Q: The target is an ABC transporter ATP-binding protein from Bacillota: MAFPFLKVEGLSLTLKGEPILKNVSLEAYPGEVVGIVGRNGSGKSMLFKCIAGLVTPQSGEVWVGDFDVVKKRRFPPDFGALIEKPGFIGSLSAYENLKILASIQGKIGRAEIMEALRIVGLEHAARTKVRKFSVGMKQRLGIAQAFMERPKLLLLDEPTSGLDADGVAMLHDLVKRLKAEGVTILLTSHIREDIEALSDRVLQMDRGSLVGSMSRSVIRRSDERRE
The starting nanobody is: QVQLQESGGGLVQAGSSLRLACAATGSIFSFLLMGWYRQAPGKQRGMVAIIARGGYTYYADSVKGRFTISRDNAKNTVYLQMNSLKPEDTATYYCHALRPFGGIFLSDEYPYWGQGTQVTVSS

Structure prediction before any mutation:
Amino acid sequence: MAFPFLKVEGLSLTLKGEPILKNVSLEAYPGEVVGIVGRNGSGKSMLFKCIAGLVTPQSGEVWVGDFDVVKKRRFPPDFGALIEKPGFIGSLSAYENLKILASIQGKIGRAEIMEALRIVGLEHAARTKVRKFSVGMKQRLGIAQAFMERPKLLLLDEPTSGLDADGVAMLHDLVKRLKAEGVTILLTSHIREDIEALSDRVLQMDRGSLVGSMSRSVIRRSDERRE
Amino acid sequence: QVQLQESGGGLVQAGSSLRLACAATGSIFSFLLMGWYRQAPGKQRGMVAIIARGGYTYYADSVKGRFTISRDNAKNTVYLQMNSLKPEDTATYYCHALRPFGGIFLSDEYPYWGQGTQVTVSS
Repeated sequence: MAFPFLKVEGLSLTLKGEPILKNVSLEAYPGEVVGIVGRNGSGKSMLFKCIAGLVTPQSGEVWVGDFDVVKKRRFPPDFGALIEKPGFIGSLSAYENLKILASIQGKIGRAEIMEALRIVGLEHAARTKVRKFSVGMKQRLGIAQAFMERPKLLLLDEPTSGLDADGVAMLHDLVKRLKAEGVTILLTSHIREDIEALSDRVLQMDRGSLVGSMSRSVIRRSDERRE
Repeated sequence: QVQLQESGGGLVQAGSSLRLACAATGSIFSFLLMGWYRQAPGKQRGMVAIIARGGYTYYADSVKGRFTISRDNAKNTVYLQMNSLKPEDTATYYCHALRPFGGIFLSDEYPYWGQGTQVTVSS
């Protein structure tokens, strides 16, 4: 039995008098992919922002390994994220954008950045200014920035949005490889195939609460029927 | 609230130098990027120079070799040394700063802007 790498306990958030997260608790383990489903506005992205230390909840705890995110109010170490639509500096190249992000921790150099670009299919555009990128190319760049530093926890908010079929296949392969390397992964998708193909466990979010889960056996029966 | 305060603008003759400064106040964090953008009448705001917390710098082609950006991380202050000024450099110069987000960019939470300082270069 492993200890959880991510622990969220009793997390609540109210913004402008409206409850956004309501006593949310979850755990996720090394090598586990947890799918989170729910309608737009159910709180999925705000949950990810709280885990990332971008939004401070009114109550509750978030632990990434031994890092107390709520108390420290900082981006946790060994962490990568693609949250909402990625924003890049359009006047800089893809490589320059990633280099700036990598400079925060100083853990990787040119070789690792170029490898991340190759994995997401952007090596040919490494020196191209991001303002020239399509929506799909920006999404691929967002995926690269999320995993390039070899995080132990990875949050992927709608990671296949804007991708063509080759991009979806790349993302699925990447998630499977990172899972096999022991990375803890939370992902959201409104696309059933993404959730079914990738998730070990699925949590349902509704109006700021986690209201249910689908068991591994339910997910596996669904996969077997399709094959 | 975070406020960016520019100083150092003015009217100068072509070939002269100016030094702009921008100090951030009210910030509880060190910015990932600080920099300068400019906007001439009838044009869109464009990047002039930016500097990352790690010291890496980026310049628009039109100012390379003439302008030098630097920063003091402890004071959250960025400077722009502008040498060999040309009439084409006439613009409102805006201080720009980006929050540190631990390896991610979020488009809707990113830039802080100053009020702007006028630089006018007469021929």

A: Every structure here, and every gain, loss or lack of change, is computed rather than measured.

Q: Numbering sequentially along each chain, what does Y56S/S107Y do to the binder?

A: Y56 in CDR2 rests against target K99 and S103, while S107 in CDR3 grazes target K85 and G87. The pair is predicted to be neutral, so the starting design remains the current lead. Neither new residue holds a steady contact, suggesting that the ring at 56 is dispensable.

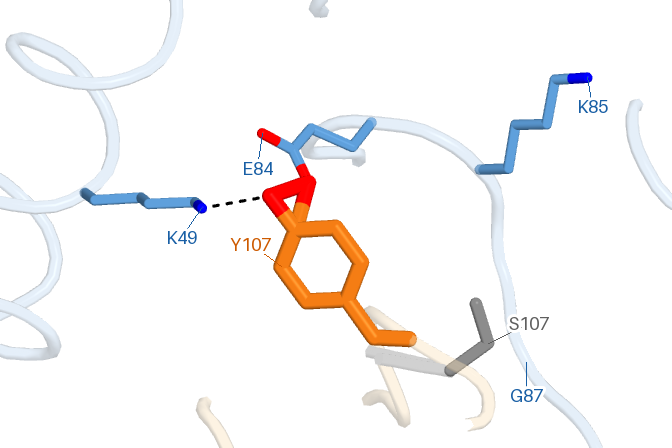
S107Y near target K49, E84, K85 and G87, with the old side chain gray, the new one orange and target residues blue. In every panel, a dashed line is a polar contact in that particular model; the discussion ignores those that don't recur across predictions.

Q: What about I28Y/Y56E/Y58K?

A: I28 in CDR1 brushes target R73, Y56 meets target K99 and S103, and Y58 in CDR2 covers target L92, E96 and I100. Computed binding goes down. No reliable pose emerges, though lysine may be a poor substitute for a ring on that largely nonpolar patch.

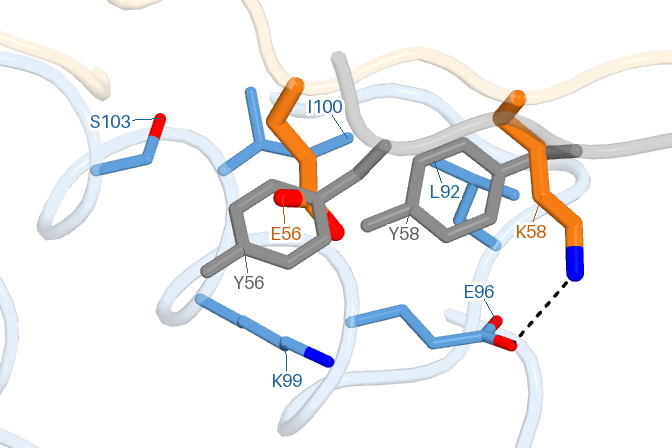
Y58K and Y56E with target L92, E96, K99, I100 and S103.

Q: How does G54S/Y58F/G103T fare?

A: G54 in CDR2 has no steady partner, Y58 covers that same patch, and G103 in CDR3 skims target L101, I104 and Q145. This design is superior by the score and becomes the current lead. S54 grazes target S103, F58 keeps the tyrosine's contacts, and T103 packs against target I104 and Q105. Binder F105 gains a backbone hydrogen bond to target Q145, while binder E109 loses its salt bridge to target K49. Added packing may explain the gain, but no mutation is isolated.

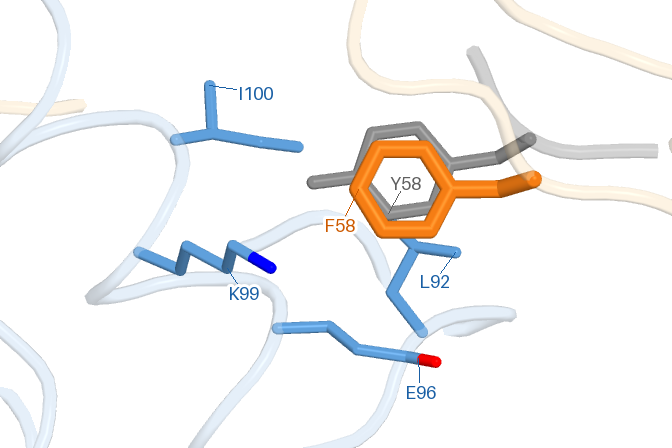
Y58F beside target L92, E96, K99 and I100.

Q: And Y56R/F101W/F105Y?

A: Y56 touches target K99. In CDR3, F101 lies on target A52, G53, L54 and F75, and F105 nestles among target G87, F88, I89, N97 and L101. The set is predicted to be strongly deleterious. Without a trustworthy pose the cause is unclear; enlarging both rings while placing arginine beside a lysine may be too much together.

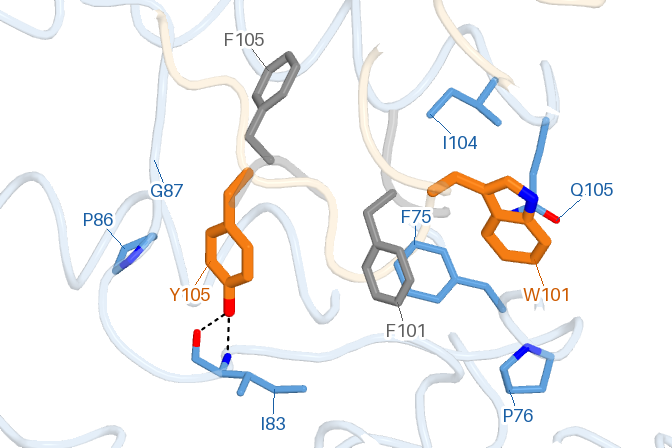
F105Y and F101W with target residues including F75, I83, G87 and I104.

Q: What happens with I50W/L106N?

A: I50 in CDR2 contacts target L92, and L106 in CDR3 contacts target L54 and I83. Computed binding drops sharply, and the binder cannot be placed reliably. Tryptophan may crowd its site, and asparagine may suit its nonpolar neighbours poorly.

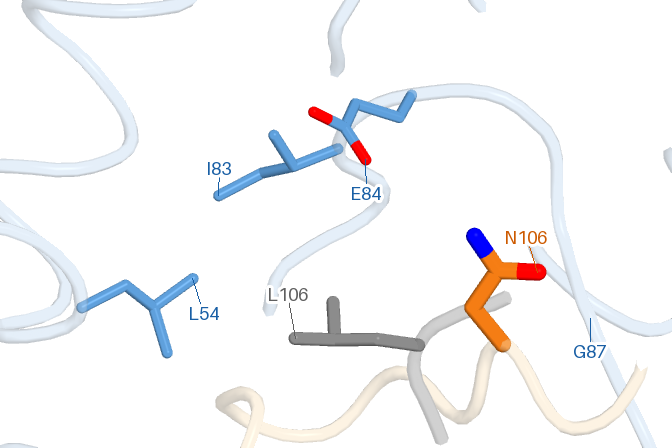
L106N near target L54, I83, E84 and G87.

Q: What does F58Y/S107T do?

A: F58 covers target L92, E96 and I100, and S107 shares a backbone hydrogen bond with target K85. The design is inferior by the score. Y58 keeps the same partners, T107 touches target K85 and P86 without that bond, and binder M47 and T103 lose their packing. A branched residue at 107 may disturb the loop's fit.

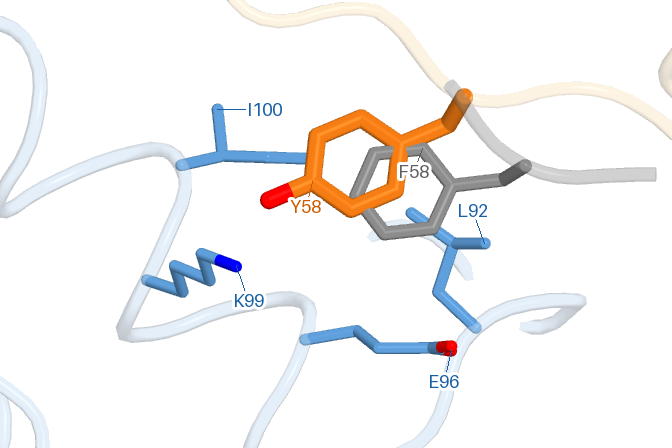
F58Y beside target L92, E96, K99 and I100.

Q: How about Y56L/F105L?

A: Y56 leans on target K99, while F105 sits between the target's G87–I89 loop and its N97 and L101. The pair is predicted to stabilize the complex and is carried forward. L56 still meets target K99. L105 packs against target G87 and L101, exchanging the hydrogen bond to target Q145 for a backbone pairing with G87. The smaller hydrophobic side chain may let the backbones align better.

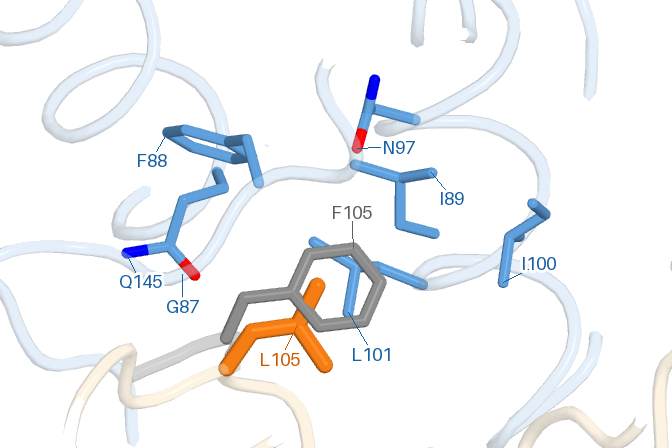
F105L among target G87, F88, I89, N97, L101 and Q145.

Q: What comes of S54G/G102P?

A: S54 lightly touches target S103, and G102 in CDR3 skims target F75 and I104. The result is far inferior by the score. P102 packs against both those residues, but binder L105 loses its backbone bond to target G87 as binder L106 pairs with target F88. Proline's rigidity may force a less favorable alignment of the loop.

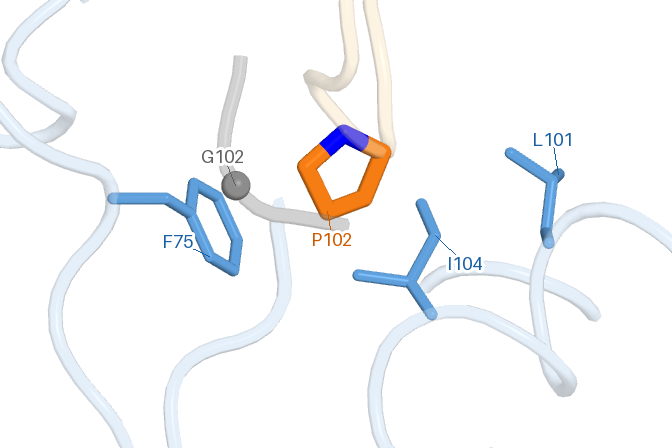
G102P with target F75, L101 and I104, the old binder laid onto the new pose.

Q: And A52G/S54T/G102F/I104P?

A: Binder A52 in CDR2 has no steady partner, S54 and G102 make those light contacts, and binder I104 in CDR3 rests on target F75 and Q145. These mutations are predicted to destabilize the complex greatly. No dependable pose results; losing glycine and adding proline may distort CDR3.

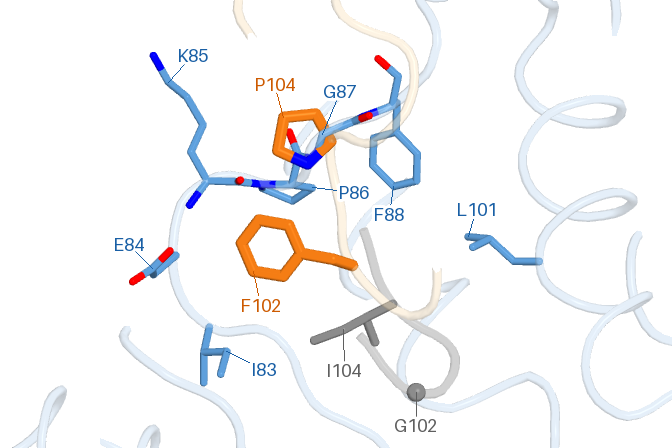
G102F and I104P, laid onto the earlier design's pose, with target I83 through F88 and L101.

Q: What about I28D/L33I/P100V/S107G?

A: I28 has no steady contact, L33 in CDR1 meets target I89 and I100, P100 in CDR3 meets target I104, and S107 bonds to the backbone of target K85. Computed binding goes up greatly, making this the current lead. D28 stays free, I33 and V100 keep their predecessors' partners, and G107 keeps the backbone pairing. Binder A52 now reaches target I100 and binder S54 hydrogen-bonds to target S103, though binder L32 loses its packing. A more flexible CDR3 may let CDR2 settle against the target helix, but the credit cannot be divided.

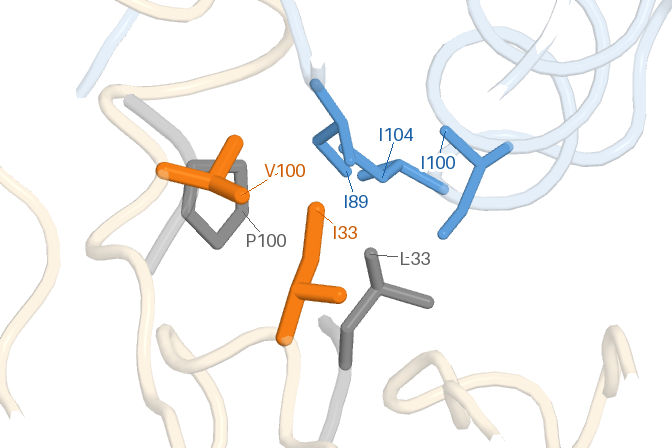
L33I and P100V against target I89, I100 and I104.

Q: How does F58D/I104F/L105N compare?

A: F58 covers target L92, E96 and I100, binder I104 meets target F75 and Q145, and L105 contacts target G87, F88 and L101. The combination is predicted to be highly deleterious. No credible pose is found. Plausibly, polar groups spoil nonpolar packing, and aspartate is repelled by target E96.

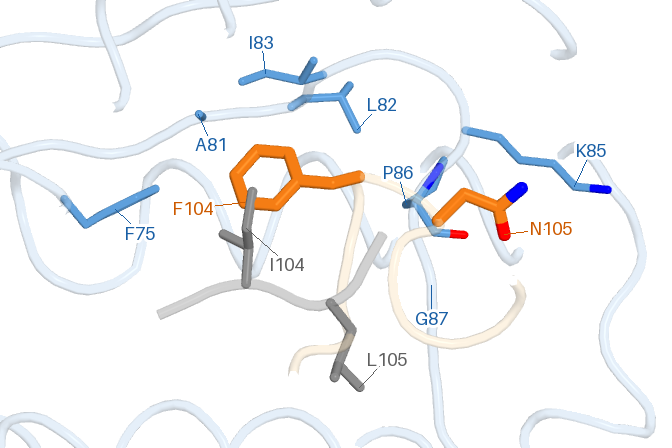
I104F and L105N, laid onto the earlier design's pose, near target F75, A81, I83 and G87.

Q: What is the effect of I104M/D108G/E109G?

A: In CDR3, I104 touches target F75 and Q145, D108 sits near the like-charged target E84, and E109 has no steady partner. Computed binding is essentially unchanged, so the current lead stays. M104 moves to target A81, and both glycines brush target G87 and F88. Relief of charge repulsion may offset the loss of binder T103's packing and L105's backbone bond.

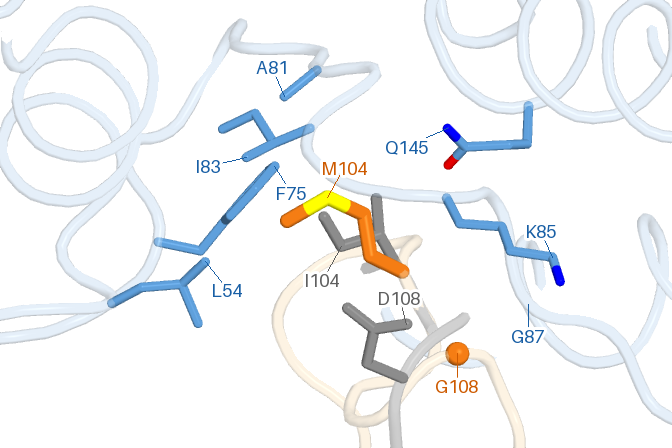
I104M and D108G with target residues including F75, A81, K85 and Q145.

Q: And L98Q/R99L, at the start of CDR3?

A: L98 rests on target I89, while R99 makes no lasting contact. The pair is predicted to destabilize the complex. Neither replacement engages the target, and the backbone bonds to target G87 and K85 disappear, suggesting that the original residues help position the loop.

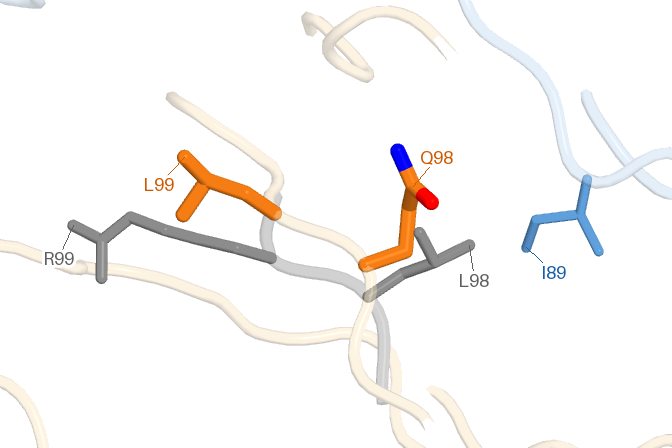
L98Q and R99L near target I89.

Q: What does F101Y/L105Y do?

A: F101 lies on target L54, and L105 contacts target G87, F88 and L101. Computed binding falls. Y101 hydrogen-bonds to the backbone of target A52, G53 and F75, and Y105 to target N97, but the backbone pairing with target G87 is gone. The new bonds may not repay that loss and the cost of burying hydroxyls.

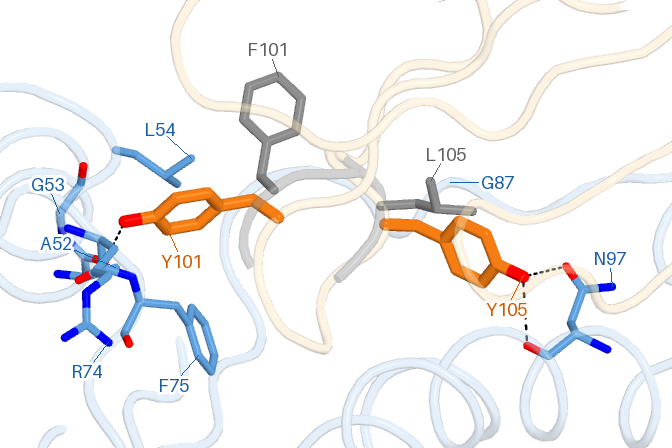
L105Y and F101Y with target A52, G53, L54, F75, G87 and N97.

Q: How about I33V/L56E/G102V/L106S?

A: I33 meets target I89 and I100, and L56 meets target K99 and I100. G102 skims target F75 and I104, and L106 grazes target L54, I83, K85 and G87. This design is far inferior by the score. V33 keeps its partners, E56 forms a salt bridge with target K99, V102 reaches target I83, and S106 disengages. The pose shifts, breaking the hydrogen bond from framework Y37 to target S91. Replacing glycine 102 may again strain the loop.

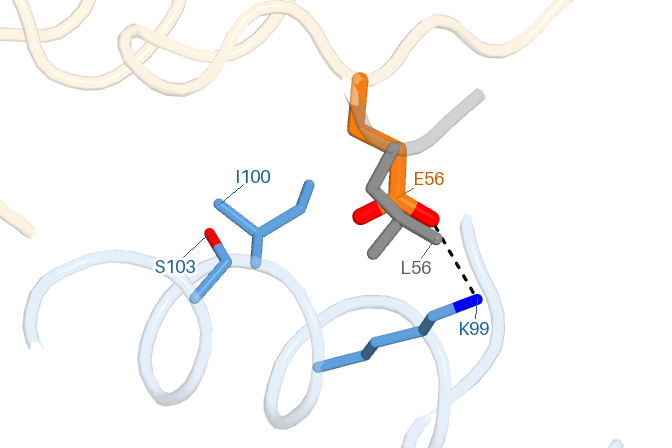
L56E beside target K99, I100 and S103.

Q: What happens with F101L/D108E?

A: F101 touches target L54, and D108 lies near target E84. The change is predicted to be deleterious. Binder L101 contacts target L54 and F75, and E108 has no steady partner. Binder Y37's hydrogen bond and T103's packing are lost, which may matter, since the local contacts do not explain the decline.

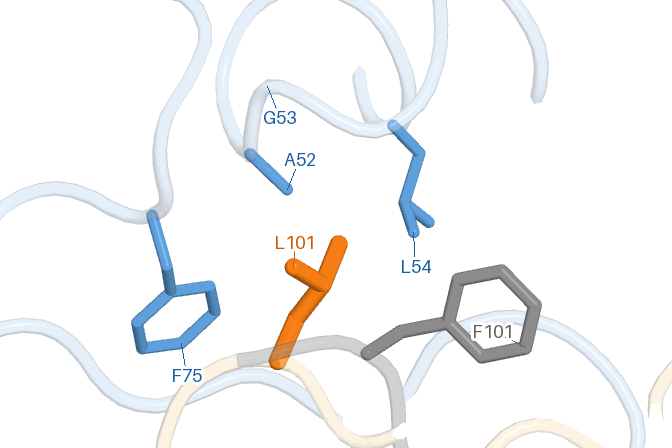
F101L among target A52, G53, L54 and F75.

Q: And L56Y/F101W/T103I/L105T?

A: L56 meets target K99 and I100, F101 target L54, T103 target I104 and Q105, and L105 target G87, F88 and L101. Computed binding goes down. Y56 touches target K99 and S103, W101 spreads over target G53, L54 and R73–F75, and I103 meets target L101, Q105 and E149. T105 keeps leucine's neighbours and hydrogen-bonds to target G87, but no longer backbone to backbone. Threonine may fill this nonpolar site less well, though its effect is not isolated.

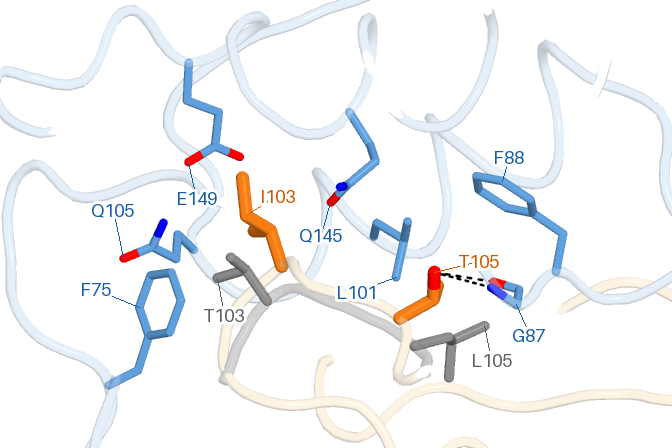
L105T and T103I with target G87, F88, L101, Q105 and E149.

Q: Which design is best overall?

A: The one carrying I28D/L33I/G54S/Y56L/Y58F/P100V/G103T/F105L/S107G is far superior to the start by the score, with a confidently predicted interface. Its sequence is: QVQLQESGGGLVQAGSSLRLACAATGSDFSFLIMGWYRQAPGKQRGMVAIIARSGLTFYADSVKGRFTISRDNAKNTVYLQMNSLKPEDTATYYCHALRVFGTILLGDEYPYWGQGTQVTVSS

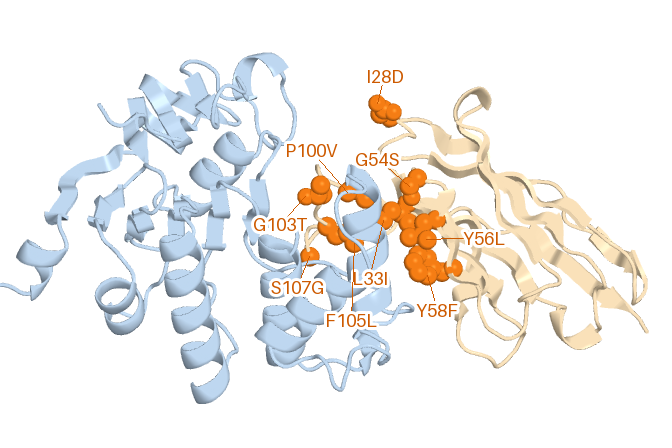
The whole final complex, with the target pale blue, the binder pale orange and side chains that differ from the start as orange spheres.

Q: What does this target want from a binder?

A: The predictions favor nonpolar cover over target I89, L92 and I100, supplied by binder I33, I50, A52, L56, L98 and the ring of F58. Hydroxyls on binder Y37 and S54 add hydrogen bonds to target S91 and S103.

In CDR3, they favor phenylalanine at 101 against target L54, threonine at 103 against target I104 and Q105, an aliphatic residue at 104, and leucine at 105. Glycine suits 102 and 107, and the backbones of 105 and 107 pair with target G87 and K85.

They disfavor designs with a charge at 58, polar residues at 98, 105 or 106, or anything rigid or bulky at 102, although these mutations always come with others. Extra contacts alone do not ensure better predicted binding, especially when the backbone pairing is lost.